# Charged and oily patches on a Vagococcus DNA topoisomerase

This site on a DNA topoisomerase from Vagococcus poses a problem of mixed chemistry. Acidic side chains and a lysine share the surface with aliphatic and aromatic ones. An antibody Fv has to cover the oily patches while leaving each charge either a partner or access to water.

Target sequence, possibly a single domain: MTKINFPKGAERYFINHNRWEAVKVMKTLYQSGYRWIARDYESESLMLYNLKPKKYMDISSWGYRESDYNNSMMAESIKNTDITEIRWKNQQPTDLGQFIKDNEVEESEWKRTRI

Starting Fv: VH: EVQLEESGGGLVTPGGSLRLSCAASGYTIRKYDMSWVRQTPEKRLEWVAFIRPGGGVTSYPDTVKGRFTISRDDAKNTLYLQMSSLQSEDTAMYYCTRLYGKTPDYWGRGTTLTVSS VL: QAVVTQESALTTSPGETVTLTCRSSTGAITPLMNVNWVQEKPDHLFTGLIGADNKRLAGVPVRFSGSLIGGKAALTITGAQTEDEAIYFCALSFLSKKVFGGGTKLTVL

Predicted structure:
């Protein structure tokens, strides 16, 4: 484990920056047709899907249903450990559009958070 | 101990088809992302296919998309790469890899594909 | 398309510290990218070294460490050993794009 011990304000600044950058990428993916986001067991990445994924306990991951295999399935990933509310314990995947709406901030707003 | 053994390589003429197999031992592939990576004669490494647990999520670079299909048979503990419309630039050593957090941590010894007229 | 650039060759001596670098043609490597390091030893023996967030993979000696410095990824071998003579590849992953560097041949004399 490579945790770095920062002053409290500095840690919050990096968390806010990493979250803002991830949401910026999510907006681009939303425009490309992605609609769902989830996190596999102990994963450092968020998985994004265009169709609603199912949680598979026996393989510790989210994935498409077999009924969707003939559809235009898309998947992407974003490395991020600062969006902790999207977690394996969640019973449903997260709606990407709503997440963006709830977490969108202007660059100037998060940068004004002084360390 | 984890071992990956590729097979099915050989000599193919342009436009031909071939299927590679990768038998895994020392672990079960069921919960792991798996991939194929190739090394060209110029020693460059290129990712060519990716598959998640369950098999429903795959991805490919544009250079092989539509021509290559990765699949897995978890019951046989085996990974496959079906290749079609082969071109001379597909000539390479093909490696089966296990992924840990998107990182290929274990590799097979490779199987050679040569595409030549 | 992104091009990932590494030193073509480096020479070091047993006990020395050596740092290999990995750079993207598209600009600085950011925390959203996965950086991986892979070792190739003679007769096509590939093993993973460094995974996401610069974590050493299981069984990798502690002398290997990954870092992100000045927008470049780096692999540092602290106290190089003769068995570390190998080719080292970095790989950058962002979204569904995965690109390997050209590899650095490390000679340990």
């Amino acid at each position: 484990m490579t945790k770095i011990n920062f002053p409290k304000g500095a840690e919050r600044y990096f968390i806010n920056h990493n979250r803002w950058e991830a949401v910026k990428v999510m907006k681009t993916l939303y425009q490309s047709g992605y609609r769902w986001i989830a996190r596999d067991y102990e994963s450092e990445s968020l998985m994004l899907y265009n169709l609603k994924p199912k949680k598979y306990m026996d393989i510790s991951s989210w994935g498409y249903r077999e009924s969707d295999y003939n559809n235009s399935m898309m998947a992407e990933s974003i490395k991020n450990t600062d969006i902790t509310e999207i977690r394996w314990k969640n019973q449903q995947p997260t709606d990407l559009g709503q997440f963006i709406k709830d977490n969108e901030v202007e660059e100037s707003e998060w940068k004004r958070t002084r360390i | 101990e984890v071992q990956l053994e590729e097979s099915g390589g050989g000599l193919v003429t342009p436009g031909g088809s071939l299927r590679l197999s990768c038998a895994a031992s020392g672990y079960t592939i069921r919960k792991y992302d798996m991939s194929w990576v190739r090394q060209t004669p110029e020693k460059r490494l290129e990712w060519v296919a990716f598959i998640r647990p369950g098999g429903g999520v795959t991805s490919y670079p544009d250079t092989v998309k539509g021509r290559f299909t990765i699949s897995r048979d978890d019951a046989k503990n085996t990974l496959y790469l079906q290749m079609s419309s082969l071109q001379s630039e597909d000539t390479a050593m093909y490696y089966c890899t296990r992924l840990y957090g998107k990182t290929p941590d274990y590799w097979g010894r490779g199987t050679t594909l040569t595409v030549s007229s | 398309q992104a091009v990932v650039t590494q030193e073509s060759a480096l020479t070091t001596s047993p006990g020395e510290t050596v740092t290999l670098t990995c750079r993207s043609s598209t600009g600085a490597i950011t925390p959203l990218m996965n950086v991986n390091w892979v070792q190739e030893k003679p007769d096509h023996l590939f093993t993973g070294l460094i995974g996401a967030d610069n974590k050493r993979l299981a069984g990798v000696p502690v002398r290997f460490s990954g870092s992100l410095i000045g927008g470049k990824a780096a692999l540092t071998i602290t106290g190089a050993q003769t068995e570390d003579e190998a080719i080292y590849f970095c790989a950058l992953s962002f979204l569904s794009k995965k690109v390997f560097g050209g590899g650095t041949k490390l000679t340990v004399l």

All structures and binding effects here came from computation rather than experiment. Numbering is sequential along each chain. Each mutant was compared with the parent sequence, meaning the best design up to that point.

## The light chain around target Lys79

The first mutation was light Asp53 to Leu. This CDR-L2 aspartate formed a salt bridge with target Lys79 but also sat near the like charge of target Glu44. Predicted affinity was far lower, and no reliable pose emerged. A hydrocarbon side chain was probably a poor neighbor for two charged groups.

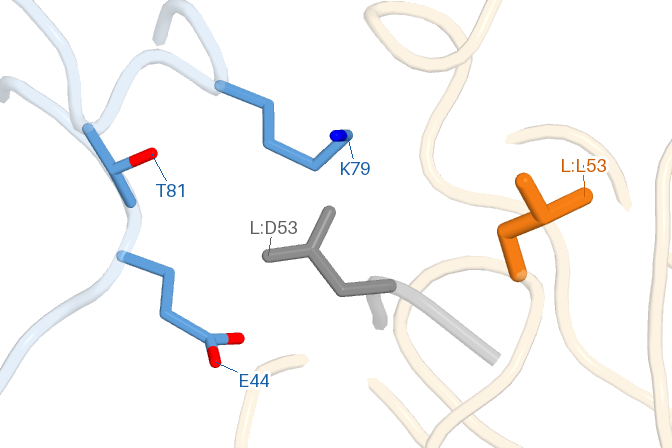
Light Asp53 to Leu with target Glu44, Lys79 and Thr81, showing the old side chain in gray, the new in orange and the target in blue. In every panel, a dashed line is a polar contact in that particular model; the text counts only contacts that most of the models share.

The next mutant combined light Leu32 to Arg, Asn34 to Lys and Leu95 to Phe. The original residues lay against target Glu21 and Ala22, Lys79, and Leu29, respectively. It was expected to be a much weaker binder, and its placement was uncertain. Added positive charge near target Lys79 may have hurt, though the three effects could not be separated.

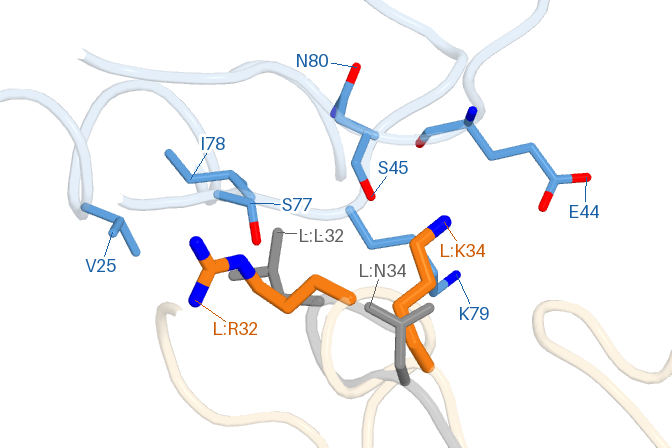
Light Leu32 to Arg and Asn34 to Lys, with target Val25, Glu44 and Lys79.

## CDR-H2, CDR-L3 and their neighbors

Heavy Gly55 to Asp added a side chain at a CDR-H2 position with no steady target contact. This was predicted to strengthen binding, and the mutant became the parent sequence. The aspartate nestled against target Gly63, Tyr64 and Tyr69 and hydrogen-bonded to the Tyr64 backbone, while heavy Val57 reached target Met73. The new anchor apparently outweighed some losses: heavy Arg30 gave up its hydrogen bond to the target Asp58 backbone, and both it and heavy Lys31 left target Ile59.

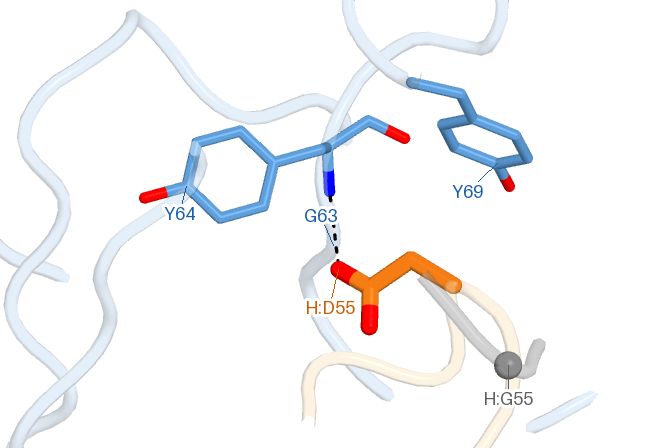
Heavy Gly55 to Asp, with target Gly63, Tyr64 and Tyr69.

Light Phe94 to Lys replaced a CDR-L3 ring that only grazed target Val25. Predicted affinity fell steeply, with no dependable pose. A charge may have been unwelcome beside this oily helix residue, or the ring may have supported its own loop.

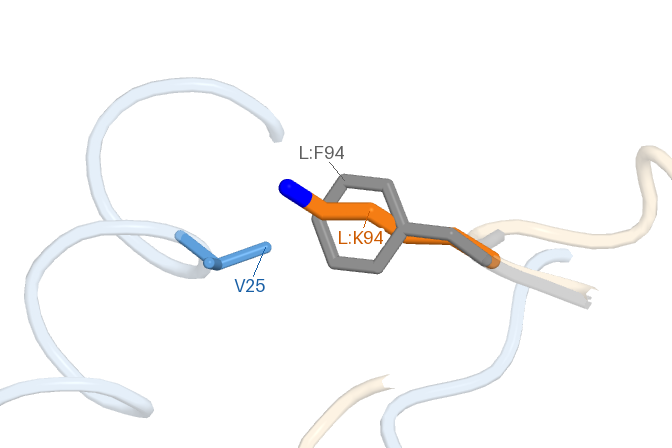
Light Phe94 to Lys, with target Val25.

Heavy Arg30 to Lys, heavy Asp55 to Glu and light Ala52 to Leu came together. The arginine paired with target Asp58, the aspartate held the target Tyr64 backbone, and the alanine brushed target Glu44. The trio was predicted to weaken binding greatly, and its contacts were unresolved. All charges were preserved, so side-chain size or shape was a plausible cause.

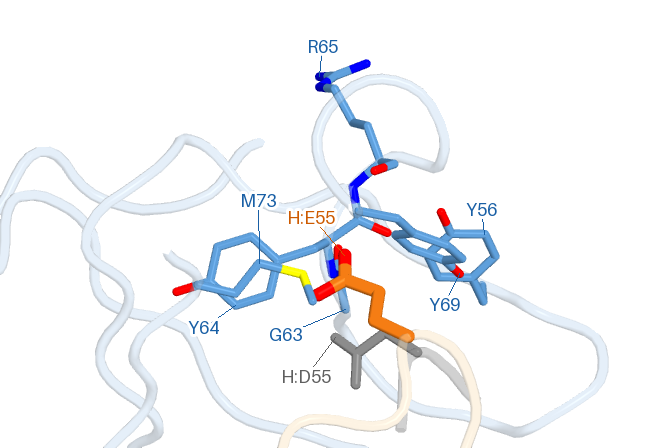
Heavy Asp55 to Glu, with target Gly63, Tyr64 and Tyr69.

Light Leu95 to Val shortened a side chain that rested on target Val25 and Leu29. The mutant was expected to be a far weaker binder and could not be placed reliably. Valine is also hydrophobic, but it branches closer to the backbone and may have lacked the reach.

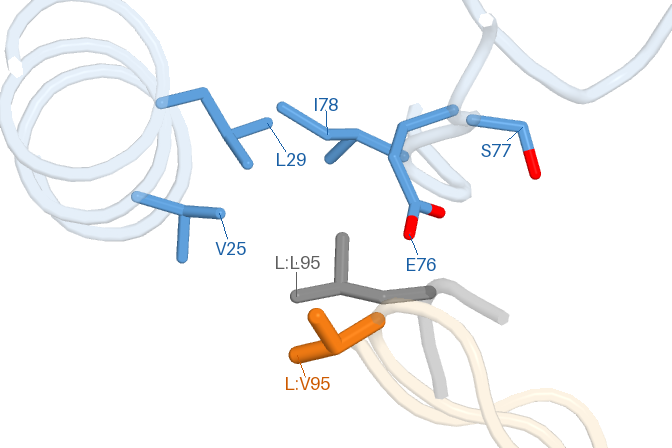
Light Leu95 to Val, with target Val25, Leu29 and Ile78.

## Loops facing the target's strands

Heavy Gly101 to Asn was paired with light Asn34 to Asp. The CDR-H3 glycine had no lasting target contact, and the asparagine lay against target Lys79. Predicted affinity was much lower, without a trustworthy pose. The contacts offered no explanation, although replacing glycine can strain a loop.

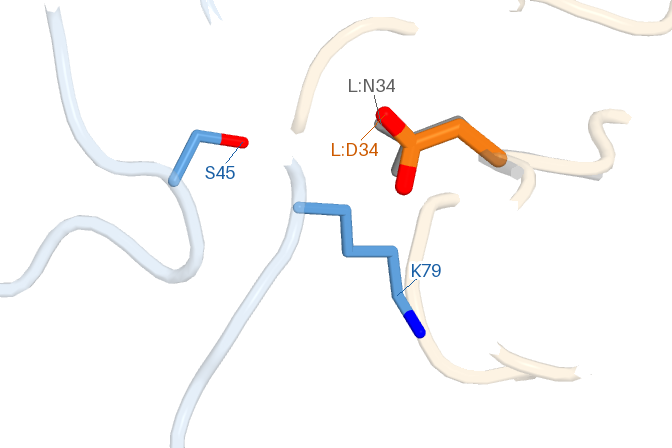
Light Asn34 to Asp, with target Ser45 and Lys79.

Another mutant carried light Asn34 to Leu, Phe94 to Ser and Ser96 to Arg. Asn34 met target Lys79, Phe94 skimmed target Val25, and Ser96 hydrogen-bonded to target Glu76 through both backbone and side chain. These mutations were predicted to weaken binding severely, leaving the pose in doubt. Arginine complements glutamate in charge but may have been too bulky here, and either other mutation could have contributed.

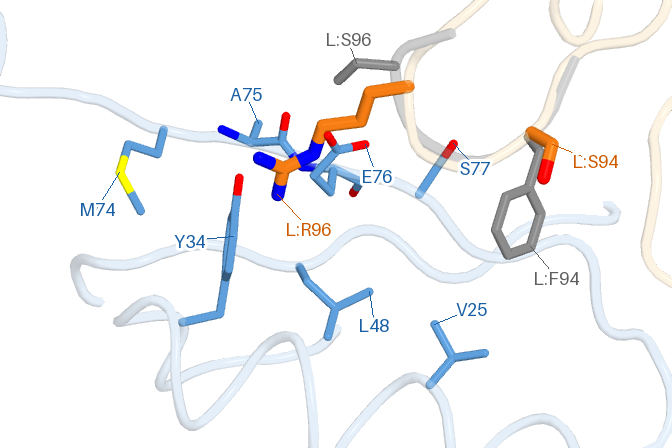
Light Ser96 to Arg and Phe94 to Ser, with target Val25 and Glu76.

Heavy Arg30 to Ser, heavy Arg52 to Leu and light Leu95 to Lys followed. Arg30 paired with target Asp58, and Leu95 covered target Val25 and Leu29. Arg52 formed a salt bridge with target Asp40, lay on Met47, and hydrogen-bonded to Ser61 and the Trp62 backbone. The expected result was a much weaker binder, with no settled pose. Removing two salt bridges while putting a charge on an oily patch offered several likely causes.

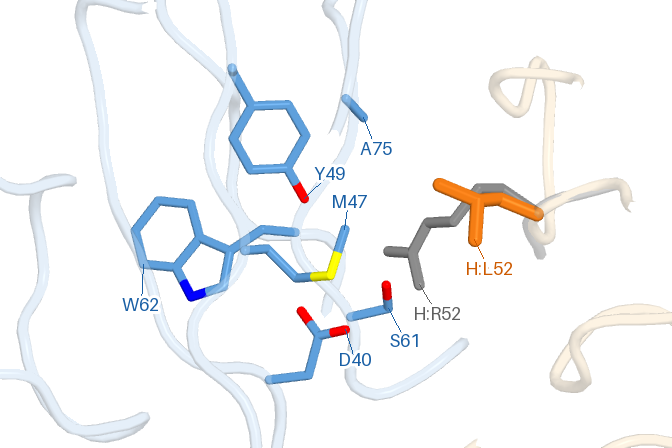
Heavy Arg52 to Leu, with target Asp40, Met47, Ser61 and Trp62.

Heavy Lys102 to Ser, at a residue in glancing contact with target Ser77, accompanied light Asn34 to Asp beside target Lys79. Predicted affinity dropped sharply, and the binding mode was unclear. Both mutations made the Fv more negative, perhaps a liability against this acid-rich site.

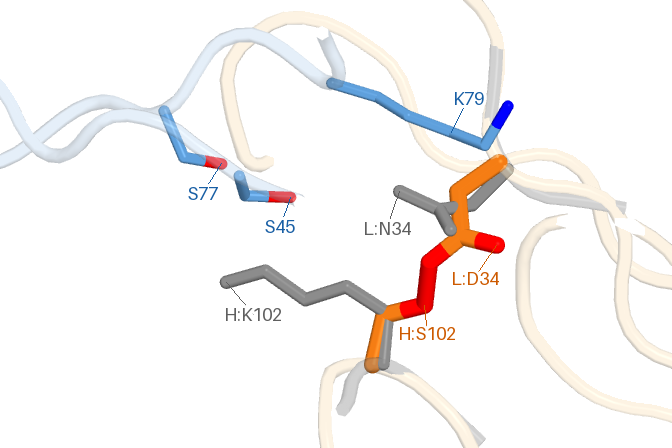
Light Asn34 to Asp and heavy Lys102 to Ser, with target Ser45, Ser77 and Lys79.

Next came heavy Asp55 to Gly, light Asn34 to Asp and light Lys98 to Trp. Asp55 held target Tyr64, Asn34 touched target Lys79, and Lys98 had no steady partner on the target. This combination was predicted to weaken binding substantially and gave no credible pose. Losing the Asp55 anchor probably contributed, but the starting design had adopted a pose without it.

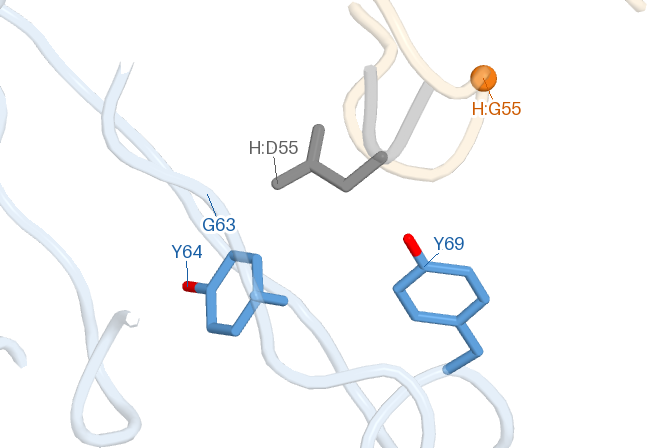
Heavy Asp55 to Gly, with target Gly63, Tyr64 and Tyr69.

Heavy Gly54 to Leu and light Asn54 to Gly altered one residue that just reached target Ile59 and another with no persistent contact. Predicted affinity was far lower, and the geometry was uncertain. Such sparse contacts explained little, though exchanging glycines could have reshaped either loop.

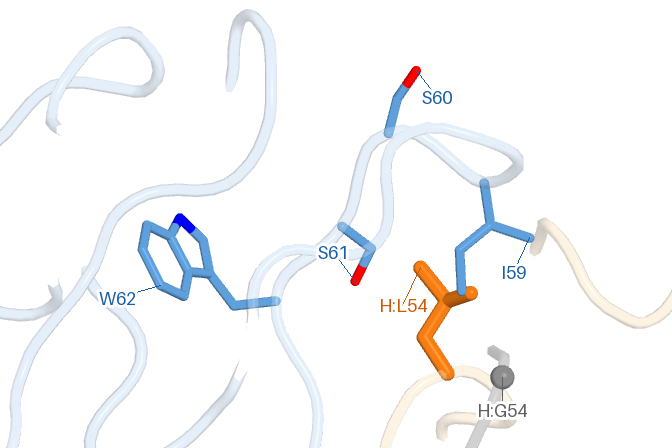
Heavy Gly54 to Leu, with target Ile59, Ser61 and Trp62.

## CDR-H3 and the light loops near Lys79

Heavy Tyr100 to Lys, at a position without steady target contact, was combined with light Asn34 to Asp next to target Lys79. The mutant was expected to be a stronger binder and became the parent sequence. Lys100 found no steady partner either, while Asp34 still lay against Lys79. Heavy Lys31 regained target Ile59, light Ala52 settled on target Glu44, and light Leu95 reached target Glu76. Asp34 had also appeared in three unfavorable mutants, so its value seemed to depend on context. Here the lysine may have offset its charge.

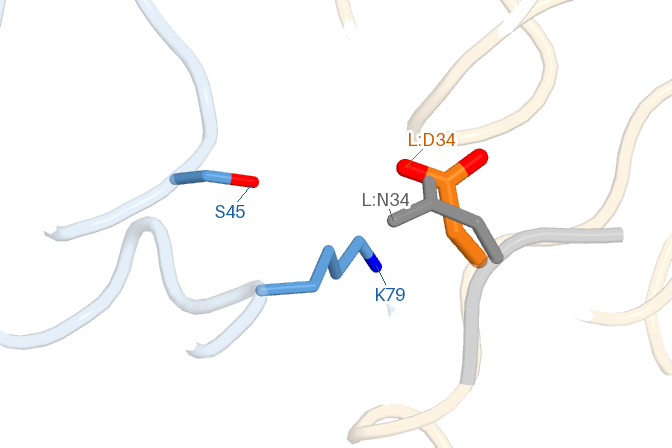
Light Asn34 to Asp, with target Ser45 and Lys79.

Light Pro31 to Asn, Leu32 to Ile and Asp53 to Asn were made together. Pro31 touched target Asn18 and hydrogen-bonded through its backbone to target Lys79. Leu32 lay on target Glu21 and Ala22, and Asp53 paired with Lys79. Predicted affinity was higher, and all three were kept.

Asn31 retained the proline's contacts and added a side-chain hydrogen bond to Lys79, while Ile32 fitted against target Glu21, Val25 and Ile78. Light Thr30 gained a hydrogen bond to Glu21, and light Phe94 sat more firmly on Val25. These gains apparently outweighed the losses: Asn53 only grazed Lys79, light Lys55 lost a salt bridge to target Glu44, and light Leu95 left target Glu76. The Asp53 salt bridge was thus dispensable here, suggesting that the earlier leucine had suffered from its oiliness or shape.

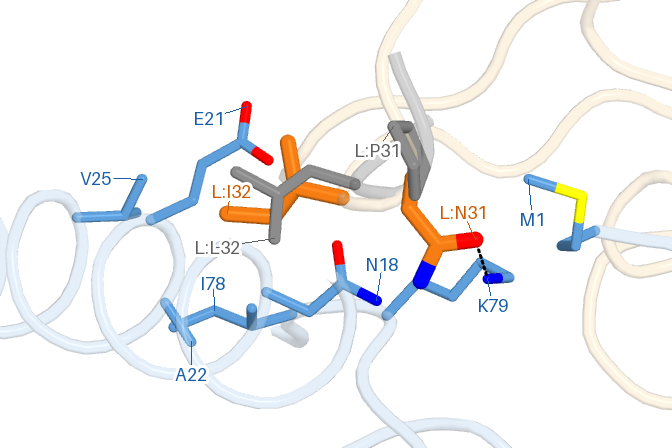
Light Leu32 to Ile and Pro31 to Asn, with target Asn18, Glu21, Val25, Ile78 and Lys79.

## What this surface favors

That last mutant was the best overall, with a confidently modelled interface and far higher predicted affinity than the start. It carried heavy Asp55 and Lys100, and light Asn31, Ile32, Asp34 and Asn53.

Final Fv: VH: EVQLEESGGGLVTPGGSLRLSCAASGYTIRKYDMSWVRQTPEKRLEWVAFIRPGDGVTSYPDTVKGRFTISRDDAKNTLYLQMSSLQSEDTAMYYCTRLKGKTPDYWGRGTTLTVSS VL: QAVVTQESALTTSPGETVTLTCRSSTGAITNIMDVNWVQEKPDHLFTGLIGANNKRLAGVPVRFSGSLIGGKAALTITGAQTEDEAIYFCALSFLSKKVFGGGTKLTVL

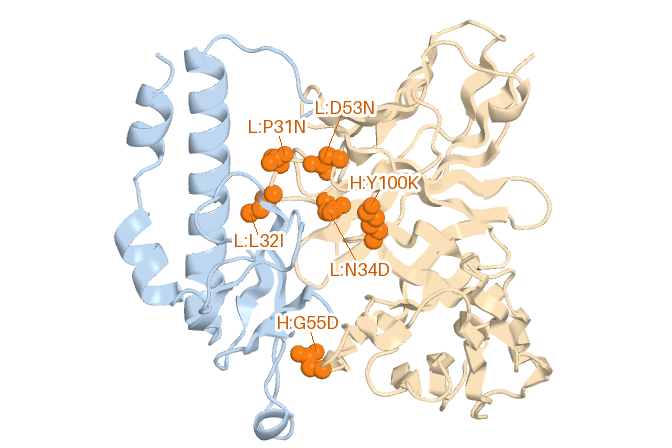
The final complex, with the target in pale blue, the Fv in pale orange and the mutated side chains as orange spheres.

On the heavy chain, the predictions favored arginines at 30 and 52 facing target Asp58 and Asp40, and a short hydrogen-bond acceptor at 55 for the Tyr64 backbone. Asp55 was the only gain isolated by a single mutation. Heavy Val57 covered target Tyr64 and Met73, and heavy Lys102 hydrogen-bonded to target Ser77.

On the light chain, they favored hydrophobic Ile32, Phe94 and Leu95 around target Val25, polar residues at 31, 34 and 53 around Lys79, and a small serine at 96 for Glu76. They argued against leucine at light 53, lysine at light 94 and valine at light 95. Replacing heavy Gly54 or Gly101 also looked risky, although each was tested only alongside another mutation.